Biochemist: A tyrosine sits on a strand of this site, among loops and neighbouring strands. The target is a cupin domain-containing protein, and the binder is a 67-residue helical minibinder.

The target sequence: MKITKNSLETTPGPSEWFTGAVYIDTIATPSEPSRLAAASVNFAPGARTAWHTHPLGQTIYVTQGLGLCQRRGGPVETIRPGDRVFFEPGEDHWHGAAPNRFMTHTAMQEADDSGSPVTWGEHVTDEEYNAAPAS

The starting binder: GTEEFERSLRRIAPEPGGEEFAQWARRKVLAVLDDPDASPEDRRRAKRLRGVLRRILERLRREREAQ

Predicted starting complex, target first:
């Protein structure tokens, strides 16, 4: 049993893969036989991921604030604390905080046989981000 | 690191939606202060940030009450 206490440590999301201020607190790192990668991802207002895919899919669980997500070819969707989103394997998507709102979610995904849990694409433009949510 | 986090806190917390970020940061500060095994350096940093967060959150509360 290993307890990691909450602390002042946090990792800023790299600007290569995130727009705006994002803070990542690691929950789980793959350790054989487990392939689980998990983190608490904390988005400042207007911050979001780039478009990306997960070879084995991704589940997010919203814990605070108000978020947005979108799959490629679908509408922008609003997500709230308690909501769970499953992104299908290979489904291009993004997620982040709504305008003027902070958002926190856990993210859970599995590393594939090569040890990769994610493939990053392009940044989400302001035009894409500001599109009206369907819900 | 913690220095970048502190700068972001001061920049983001006063903006619309930043109070939720400040509350998240405050939970981290309190976790350090409640940890009997925290180093003296970590305690000093957490106490300083607690003061910063208190001033930010008090100002934001006053601004809401004045509206």
């Amino acid at each position: 049993m290993k307890i990691t206490k909450n602390s002042l440590e946090t990792t800023p999301g790299p600007s290569e893969w995130f727009t705006g201020a994002v803070y990542i607190d690691t929950i789980a790192t793959p350790s054989e036989p487990s392939r689980l990668a998990a983190a608490s991802v904390n988005f400042a207002p207007g911050a979001r991921t780039a478009w990306h895919t997960h070879p084995l899919g991704q589940t997010i669980y919203v814990t605070q604030g108000l978020g947005l997500c979108q799959r490629r070819g679908g509408p922008v969707e609003t997500i709230r604390p308690g909501d769970r989103v499953f992104f299908e394997p290979g489904e291009d998507h993004w997620h982040g905080a709504a305008p003027n709102r902070f958002m926190t979610h856990t993210a859970m995904q599995e590393a594939d046989d090569s040890g990769s849990p994610v493939t990053w694409g392009e940044h989400v433009t302001d035009e894409e981000y500001n599109a009206a949510p369907a819900s | 690191g913690t220095e970048e986090f502190e700068r972001s806190l001061r920049r983001i917390a006063p903006e619309p939606g930043g109070e939720e970020f400040a509350q998240w940061a405050r939970r981290k500060v309190l976790a350090v202060l409640d940890d009997p095994d925290a180093s003296p350096e970590d305690r000093r940093r957490a106490k300083r940030l607690r003061g910063v967060l208190r001033r930010i959150l008090e100002r934001l509360r006053r601004e809401r009450e004045a509206q």

How do they meet?

Structural biologist: Every structure and binding effect here is computed, not measured. That tyrosine, target Tyr23, touches binder Phe5 and Ser8 from helix 1, and Phe21 and Trp24 from helix 2. Binder Glu20, Lys28 and Asp35 form salt bridges with target Arg101, Asp25 and Lys5, respectively. Each trial mutates the best design so far, the incumbent, and is compared with it.

Biochemist: Take Ser8 to Asp, where the serine hydrogen-bonds to target Tyr23 and rests against it. What is the predicted consequence?

Structural biologist: Improvement. Asp8 joins the incumbent. The contacts are of the same kind as before, but a carboxylate may be a better acceptor for the tyrosine hydroxyl.

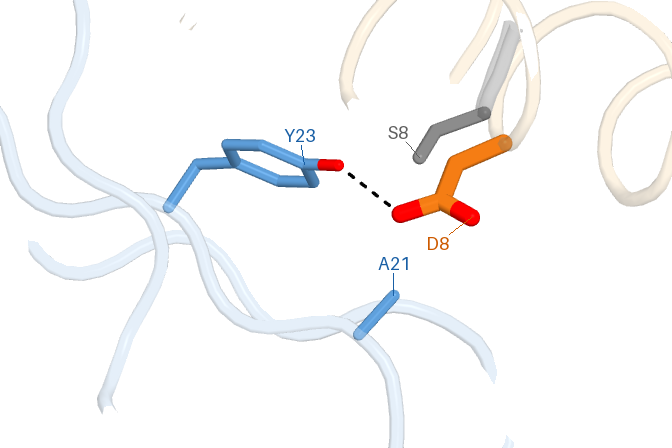
Binder Ser8 to Asp, with the old side chain gray, the new one orange, and target Ala21 and Tyr23 blue. Dashes in these pictures mark polar contacts in a single prediction; the text counts only contacts that most of the models share.

Biochemist: Would you expect Glu4 to Arg together with Phe21 to Met to help? Glu4, in helix 1, touches target Pro12, while Phe21 lies against target Tyr23 and Phe102.

Structural biologist: Yes, the pair is predicted to help, and both carry forward. Each keeps its partners, while binder Glu20 gains a backbone hydrogen bond to target Gln64 and binder Lys28 loses its bond to the backbone of target Glu9. Flexible methionine may fit the aromatic rings better, but this trial cannot separate the mutations.

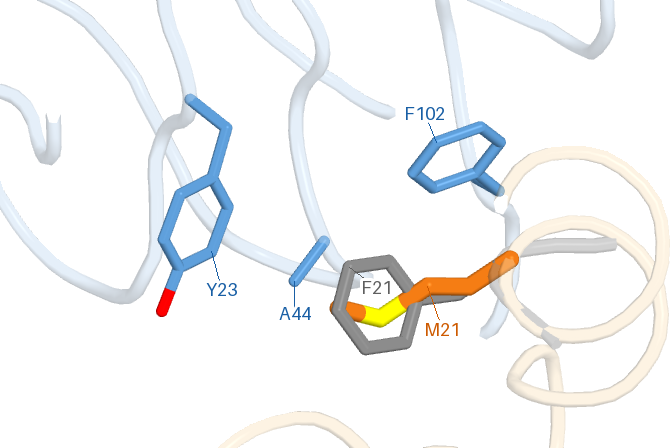
Binder Phe21 to Met, beside target Tyr23, Ala44 and Phe102.

Biochemist: Would Arg4 to Glu plus Lys28 to Arg hurt? Arg4 touches target Pro12. Lys28, in helix 2, hydrogen-bonds to target Asn6 and the Ser7 backbone, and pairs with Asp25.

Structural biologist: No, no real effect is predicted, so the incumbent stays. Glu4 still touches the proline, and Arg28 keeps only the salt bridge. Binder Trp24 loses its packing with target Tyr23 and its bond to Asn42, but reaches Thr104. Gains such as binder Met21 meeting target Ala44 may compensate.

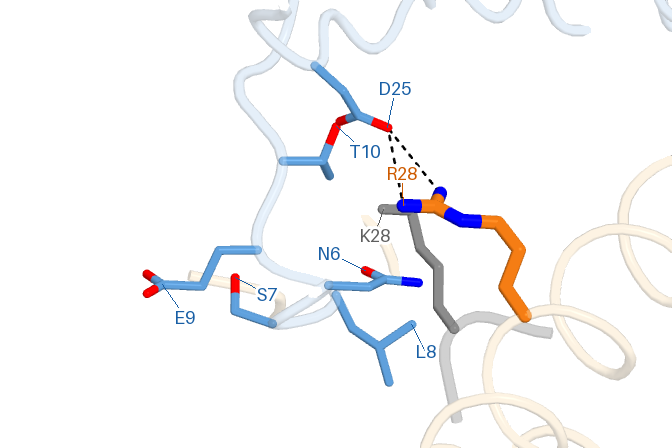
Binder Lys28 to Arg, with target Asp25 and the stretch from Asn6 to Thr10.

Biochemist: What's the likely effect of Phe5 to Leu? The ring lies against target Thr10 and Tyr23.

Structural biologist: A predicted gain in binding, making this the incumbent. Leu5 gives up the threonine but stays against target Tyr23, which now hydrogen-bonds with the binder backbone at Arg4 and Leu5. The smaller side chain may let helix 1 settle against the tyrosine.

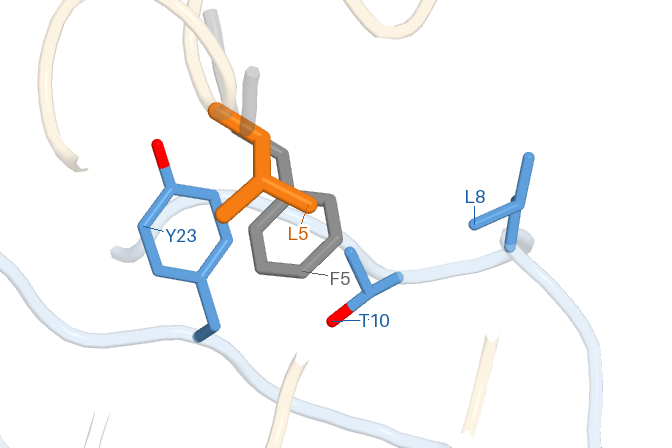
Binder Phe5 to Leu, near target Leu8, Thr10 and Tyr23.

Biochemist: With Asp8 to Phe and Ala31 to Thr, would the binder lose grip? Asp8 bonds to target Tyr23, and Ala31, in helix 2, touches target Asn6.

Structural biologist: Yes, its predicted grip loosens greatly, and neither is kept. Thr31 still touches the asparagine. Phe8 spreads over target Ala21, Tyr23 and Ala44, but the tyrosine loses its hydrogen bonds with binder positions 4, 5 and 8. I suspect that loss, although the threonine could share the blame.

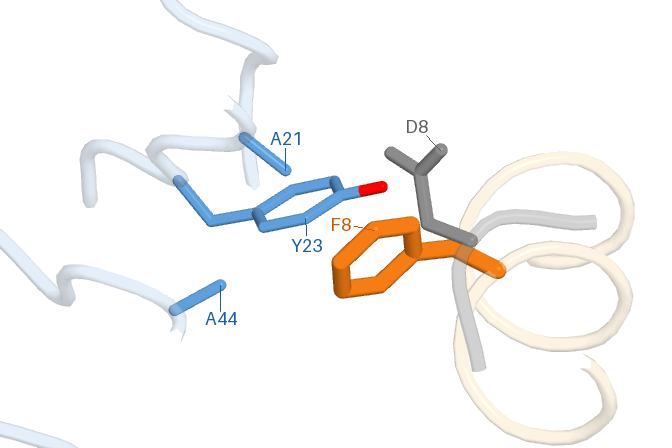
Binder Asp8 to Phe, with target Ala21, Tyr23 and Ala44.

Biochemist: Now Glu20 to Trp, in helix 2. The glutamate pairs with target Arg101, leans on Phe102 and bonds to its backbone. Your prediction?

Structural biologist: Decline. Glu20 stays. Tryptophan still touches target Phe102 and bonds to Gln64, but the salt bridge and backbone bond disappear, and binder Arg27 loses its own bond to that glutamine. Added bulk seems a poor exchange for an acid beside an arginine.

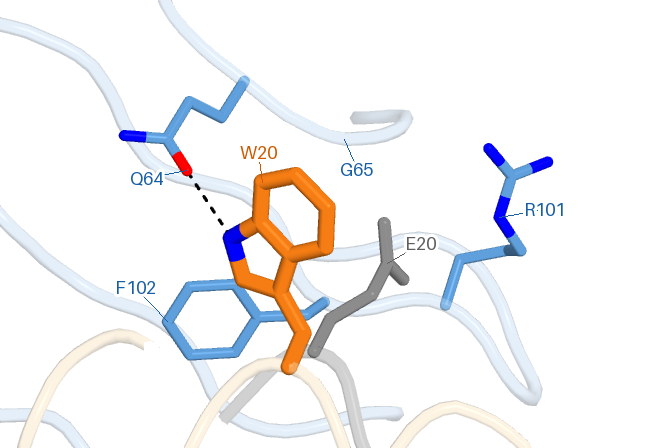
Binder Glu20 to Trp, among target Gln64, Arg101 and Phe102.

Biochemist: Should Val29 to Met help engagement? This helix 2 valine only grazes target Leu8.

Structural biologist: No, predicted engagement seems unaffected, and the incumbent stands. Binder Lys28 picks up contact with target Leu8, but the methionine hardly reaches it, so its extra length apparently adds little.

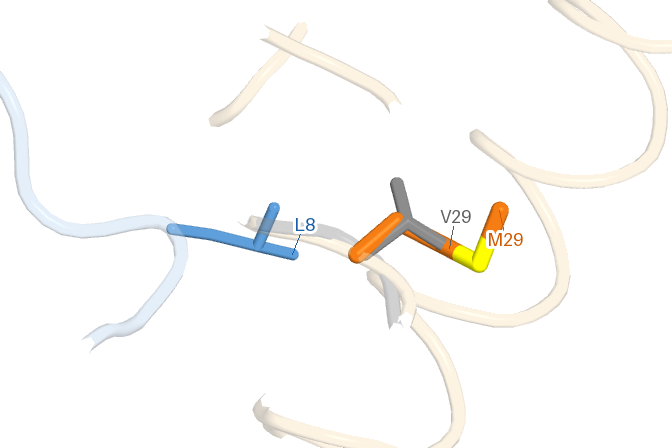
Binder Val29 to Met, near target Leu8.

Biochemist: Would Leu5 to Ile hurt how the binder sticks? Leu5 meets target Tyr23 through both packing and a backbone hydrogen bond.

Structural biologist: Yes, it's predicted to hurt, so leucine remains. Isoleucine touches target Thr10 and Tyr23, as phenylalanine does, and likewise lacks the backbone bonds from binder positions 4 and 5. Branching next to the backbone may prevent the fit that leucine allows.

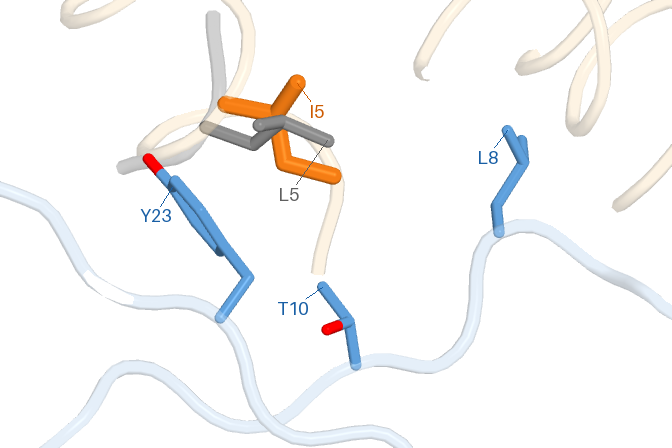
Binder Leu5 to Ile, beside target Leu8, Thr10 and Tyr23.

Biochemist: What would you expect from Arg4 to Ala? Arg4 rests on target Pro12, and its backbone bonds to target Tyr23.

Structural biologist: No real change in predicted binding, so Arg4 stays. Alanine loses the proline contact but keeps the backbone bond, suggesting that the side chain contributes little.

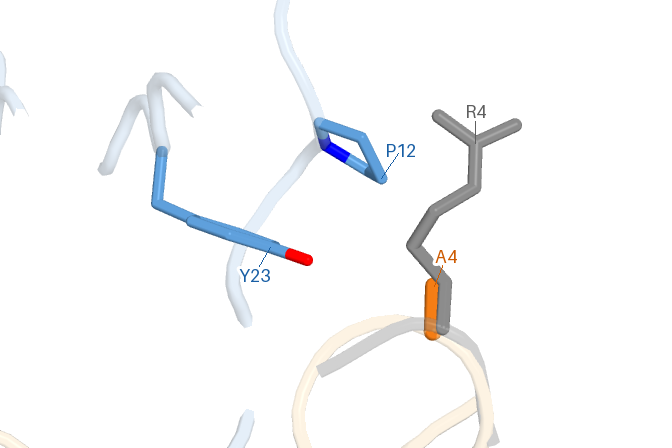
Binder Arg4 to Ala, with target Pro12 and Tyr23.

Biochemist: Would Trp24 to Gln with Val32 to Ser, both in helix 2, loosen the grip? Trp24 lies against target Tyr23, Asn42 and Phe102 and hydrogen-bonds to the asparagine. Val32 touches target Ser7.

Structural biologist: Yes, the modelled grip is far weaker, and the incumbent holds. Gln24 touches target Gln64 and Phe102 but leaves Tyr23 and Asn42. Ser32 bonds to the backbone of target Asn6 and touches Leu8. Binder Leu5 and Glu20 also lose hydrogen bonds. Removing the broad indole ring is a plausible cause, though neither mutation is tried alone.

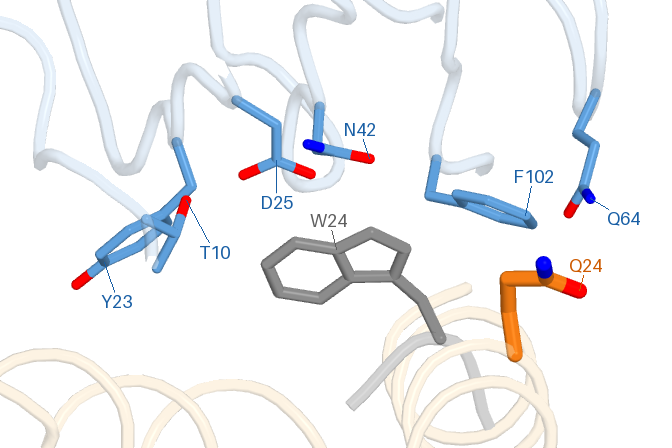
Binder Trp24 to Gln, among target residues including Tyr23, Asn42, Gln64 and Phe102.

Biochemist: Consider Asp35 to Leu, in a binder loop, where the aspartate pairs with target Lys5. What effect is predicted?

Structural biologist: None. Asp35 is retained. Leucine trades the salt bridge for contact with target Asn6, while binder Lys28 loses its bonds to target Asn6 and Ser7. New packing against target Leu8 and Ala44 may offset those losses.

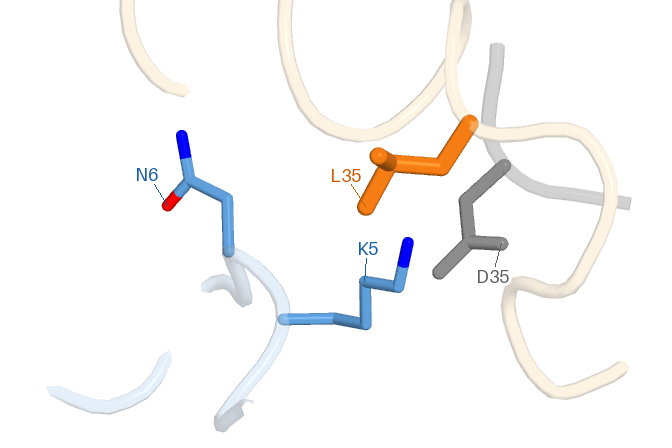
Binder Asp35 to Leu, beside target Lys5 and Asn6.

Biochemist: Would you expect Val29 to Trp to help, given the valine's glancing contact with target Leu8?

Structural biologist: No, it's expected to hinder engagement, and valine stays. Tryptophan also scarcely reaches the leucine, while binder Lys28 gains contact with target Leu8 and the Glu9 backbone. The contacts don't explain the decline.

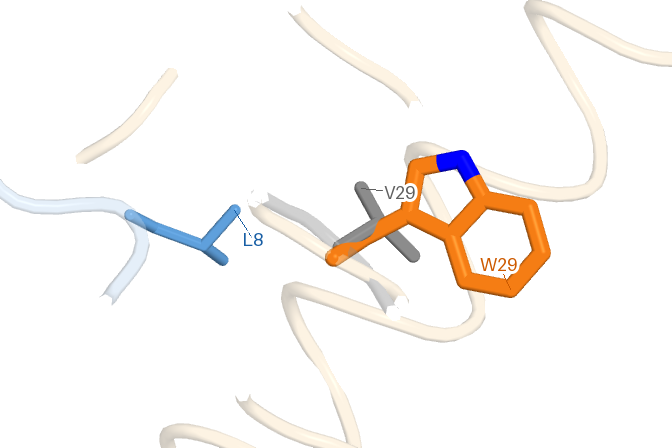
Binder Val29 to Trp, shown with target Leu8.

Biochemist: In helix 3, Asp42 just brushes target Leu8. Would Asp42 to Leu hurt?

Structural biologist: No, the prediction is about level, leaving the incumbent in place. Leu42 does pack against target Leu8, but this peripheral hydrophobic contact seems to be worth little.

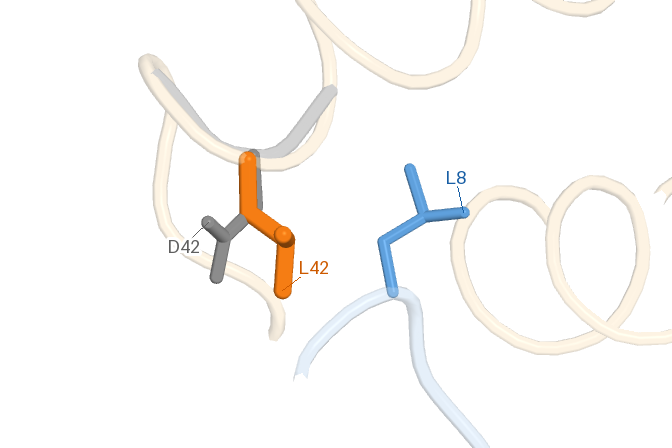
Binder Asp42 to Leu, next to target Leu8.

Biochemist: What's the likely effect of Ala46 to Met? That alanine, also in helix 3, is barely within reach of target Leu8.

Structural biologist: A loss in computed binding, so alanine remains. Methionine settles against the leucine, and binder Met21 gains contact with target Ala44. Neither addition accounts for the loss.

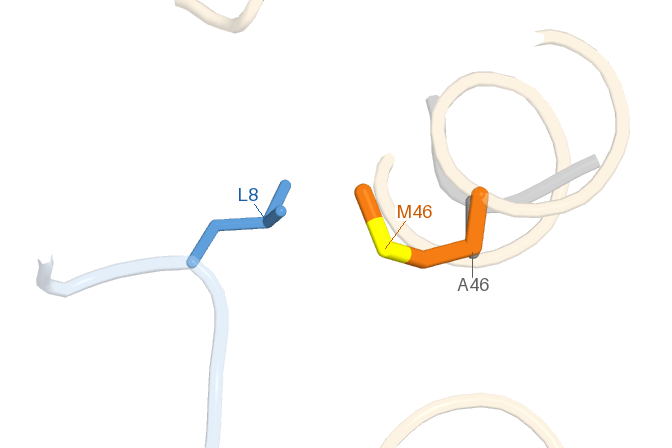
Binder Ala46 to Met, alongside target Leu8.

Biochemist: With Ala31 to Tyr, where the alanine touches target Asn6, would the binder lose its hold?

Structural biologist: No, its predicted hold stays about the same, and the incumbent is unchanged. Tyr31 touches target Lys5 as well as Asn6, and binder Asp37 gains a salt bridge to that lysine. These contacts may be too exposed to water to add much.

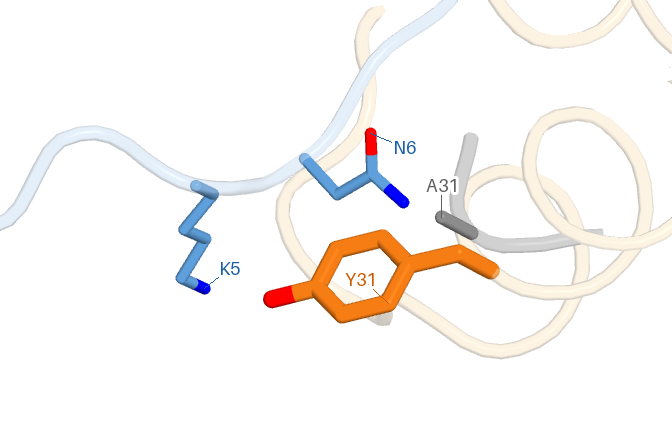
Binder Ala31 to Tyr, near target Lys5 and Asn6.

Biochemist: What about Arg4 to Glu alone, at the contact with target Pro12 and Tyr23? Give me the predicted change.

Structural biologist: None. Arg4 stays, though glutamate preserves both the packing and the backbone bond. Charge seems unimportant here, which points to Met21 as the source of the earlier paired gain, although the surrounding design now differs.

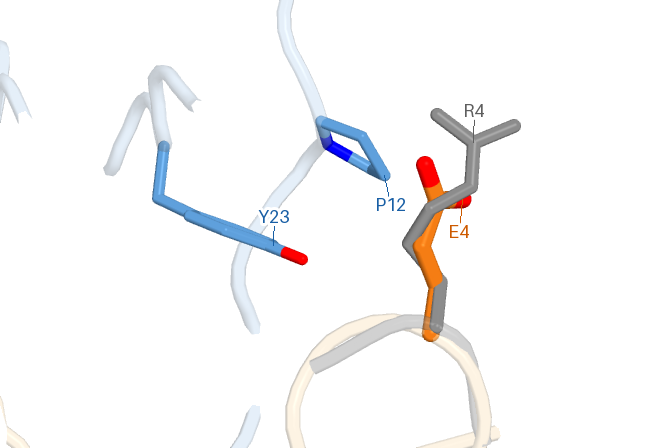
Binder Arg4 to Glu, beside target Pro12 and Tyr23.

Biochemist: Should Glu20 to Asp help? The glutamate has its salt bridge to target Arg101, and both packs against Phe102 and bonds to its backbone.

Structural biologist: No, modelled engagement looks unaffected, so Glu20 remains. Aspartate keeps only the packing, while binder Met21 reaches target Ala44 and binder Lys28 bonds to the backbone of target Glu9. The salt bridge thus appears dispensable. Tryptophan's trouble here may instead be its bulk, or the loss of negative charge in the vicinity.

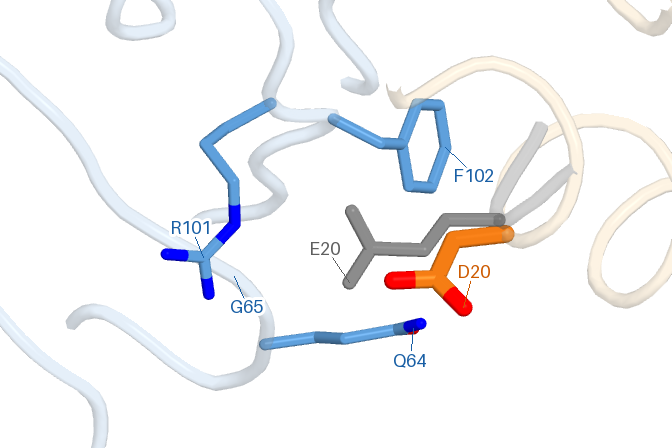
Binder Glu20 to Asp, with target Gln64, Arg101 and Phe102.

Biochemist: Which design comes out best overall?

Structural biologist: The one carrying Glu4 to Arg, Phe5 to Leu, Ser8 to Asp and Phe21 to Met. Its predicted binding is far better than the starting design's, and its interface is modelled with confidence.

Its sequence: GTERLERDLRRIAPEPGGEEMAQWARRKVLAVLDDPDASPEDRRRAKRLRGVLRRILERLRREREAQ

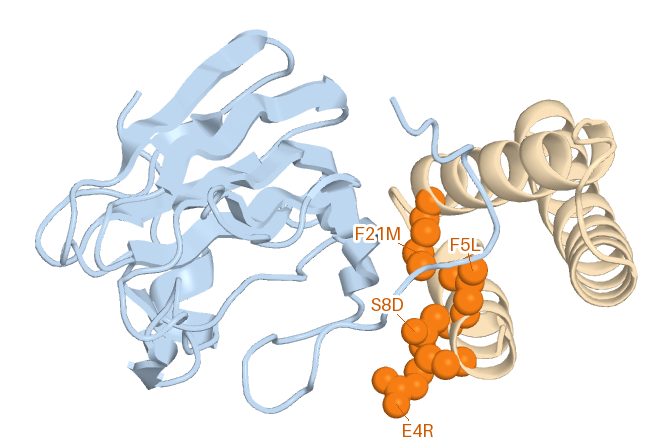
The whole final complex, with the target pale blue, the binder pale orange, and side chains that differ from the start as orange spheres.

Biochemist: So what does this target want from a binder?

Structural biologist: The predictions favor an interface built around target Tyr23 and Phe102. On the binder, that means a small hydrogen-bond acceptor at position 8, with aspartate ahead of serine, and leucine at 5, where it seems to let the backbone engage the tyrosine. Methionine at 21 and tryptophan at 24 span both target rings, though the support for each comes from paired mutations. Position 20 accepts either acid, while 4 tolerates arginine, glutamate or alanine.

They disfavor phenylalanine or isoleucine at binder position 5, tryptophan at 20 or 29, and methionine at 46. The largest predicted losses come from Phe8 with Thr31 and from Gln24 with Ser32, both of which disturb the contacts around target Tyr23. Larger hydrophobic side chains facing the target's Lys5 to Leu8 loop bring no predicted gain, even when they add contacts.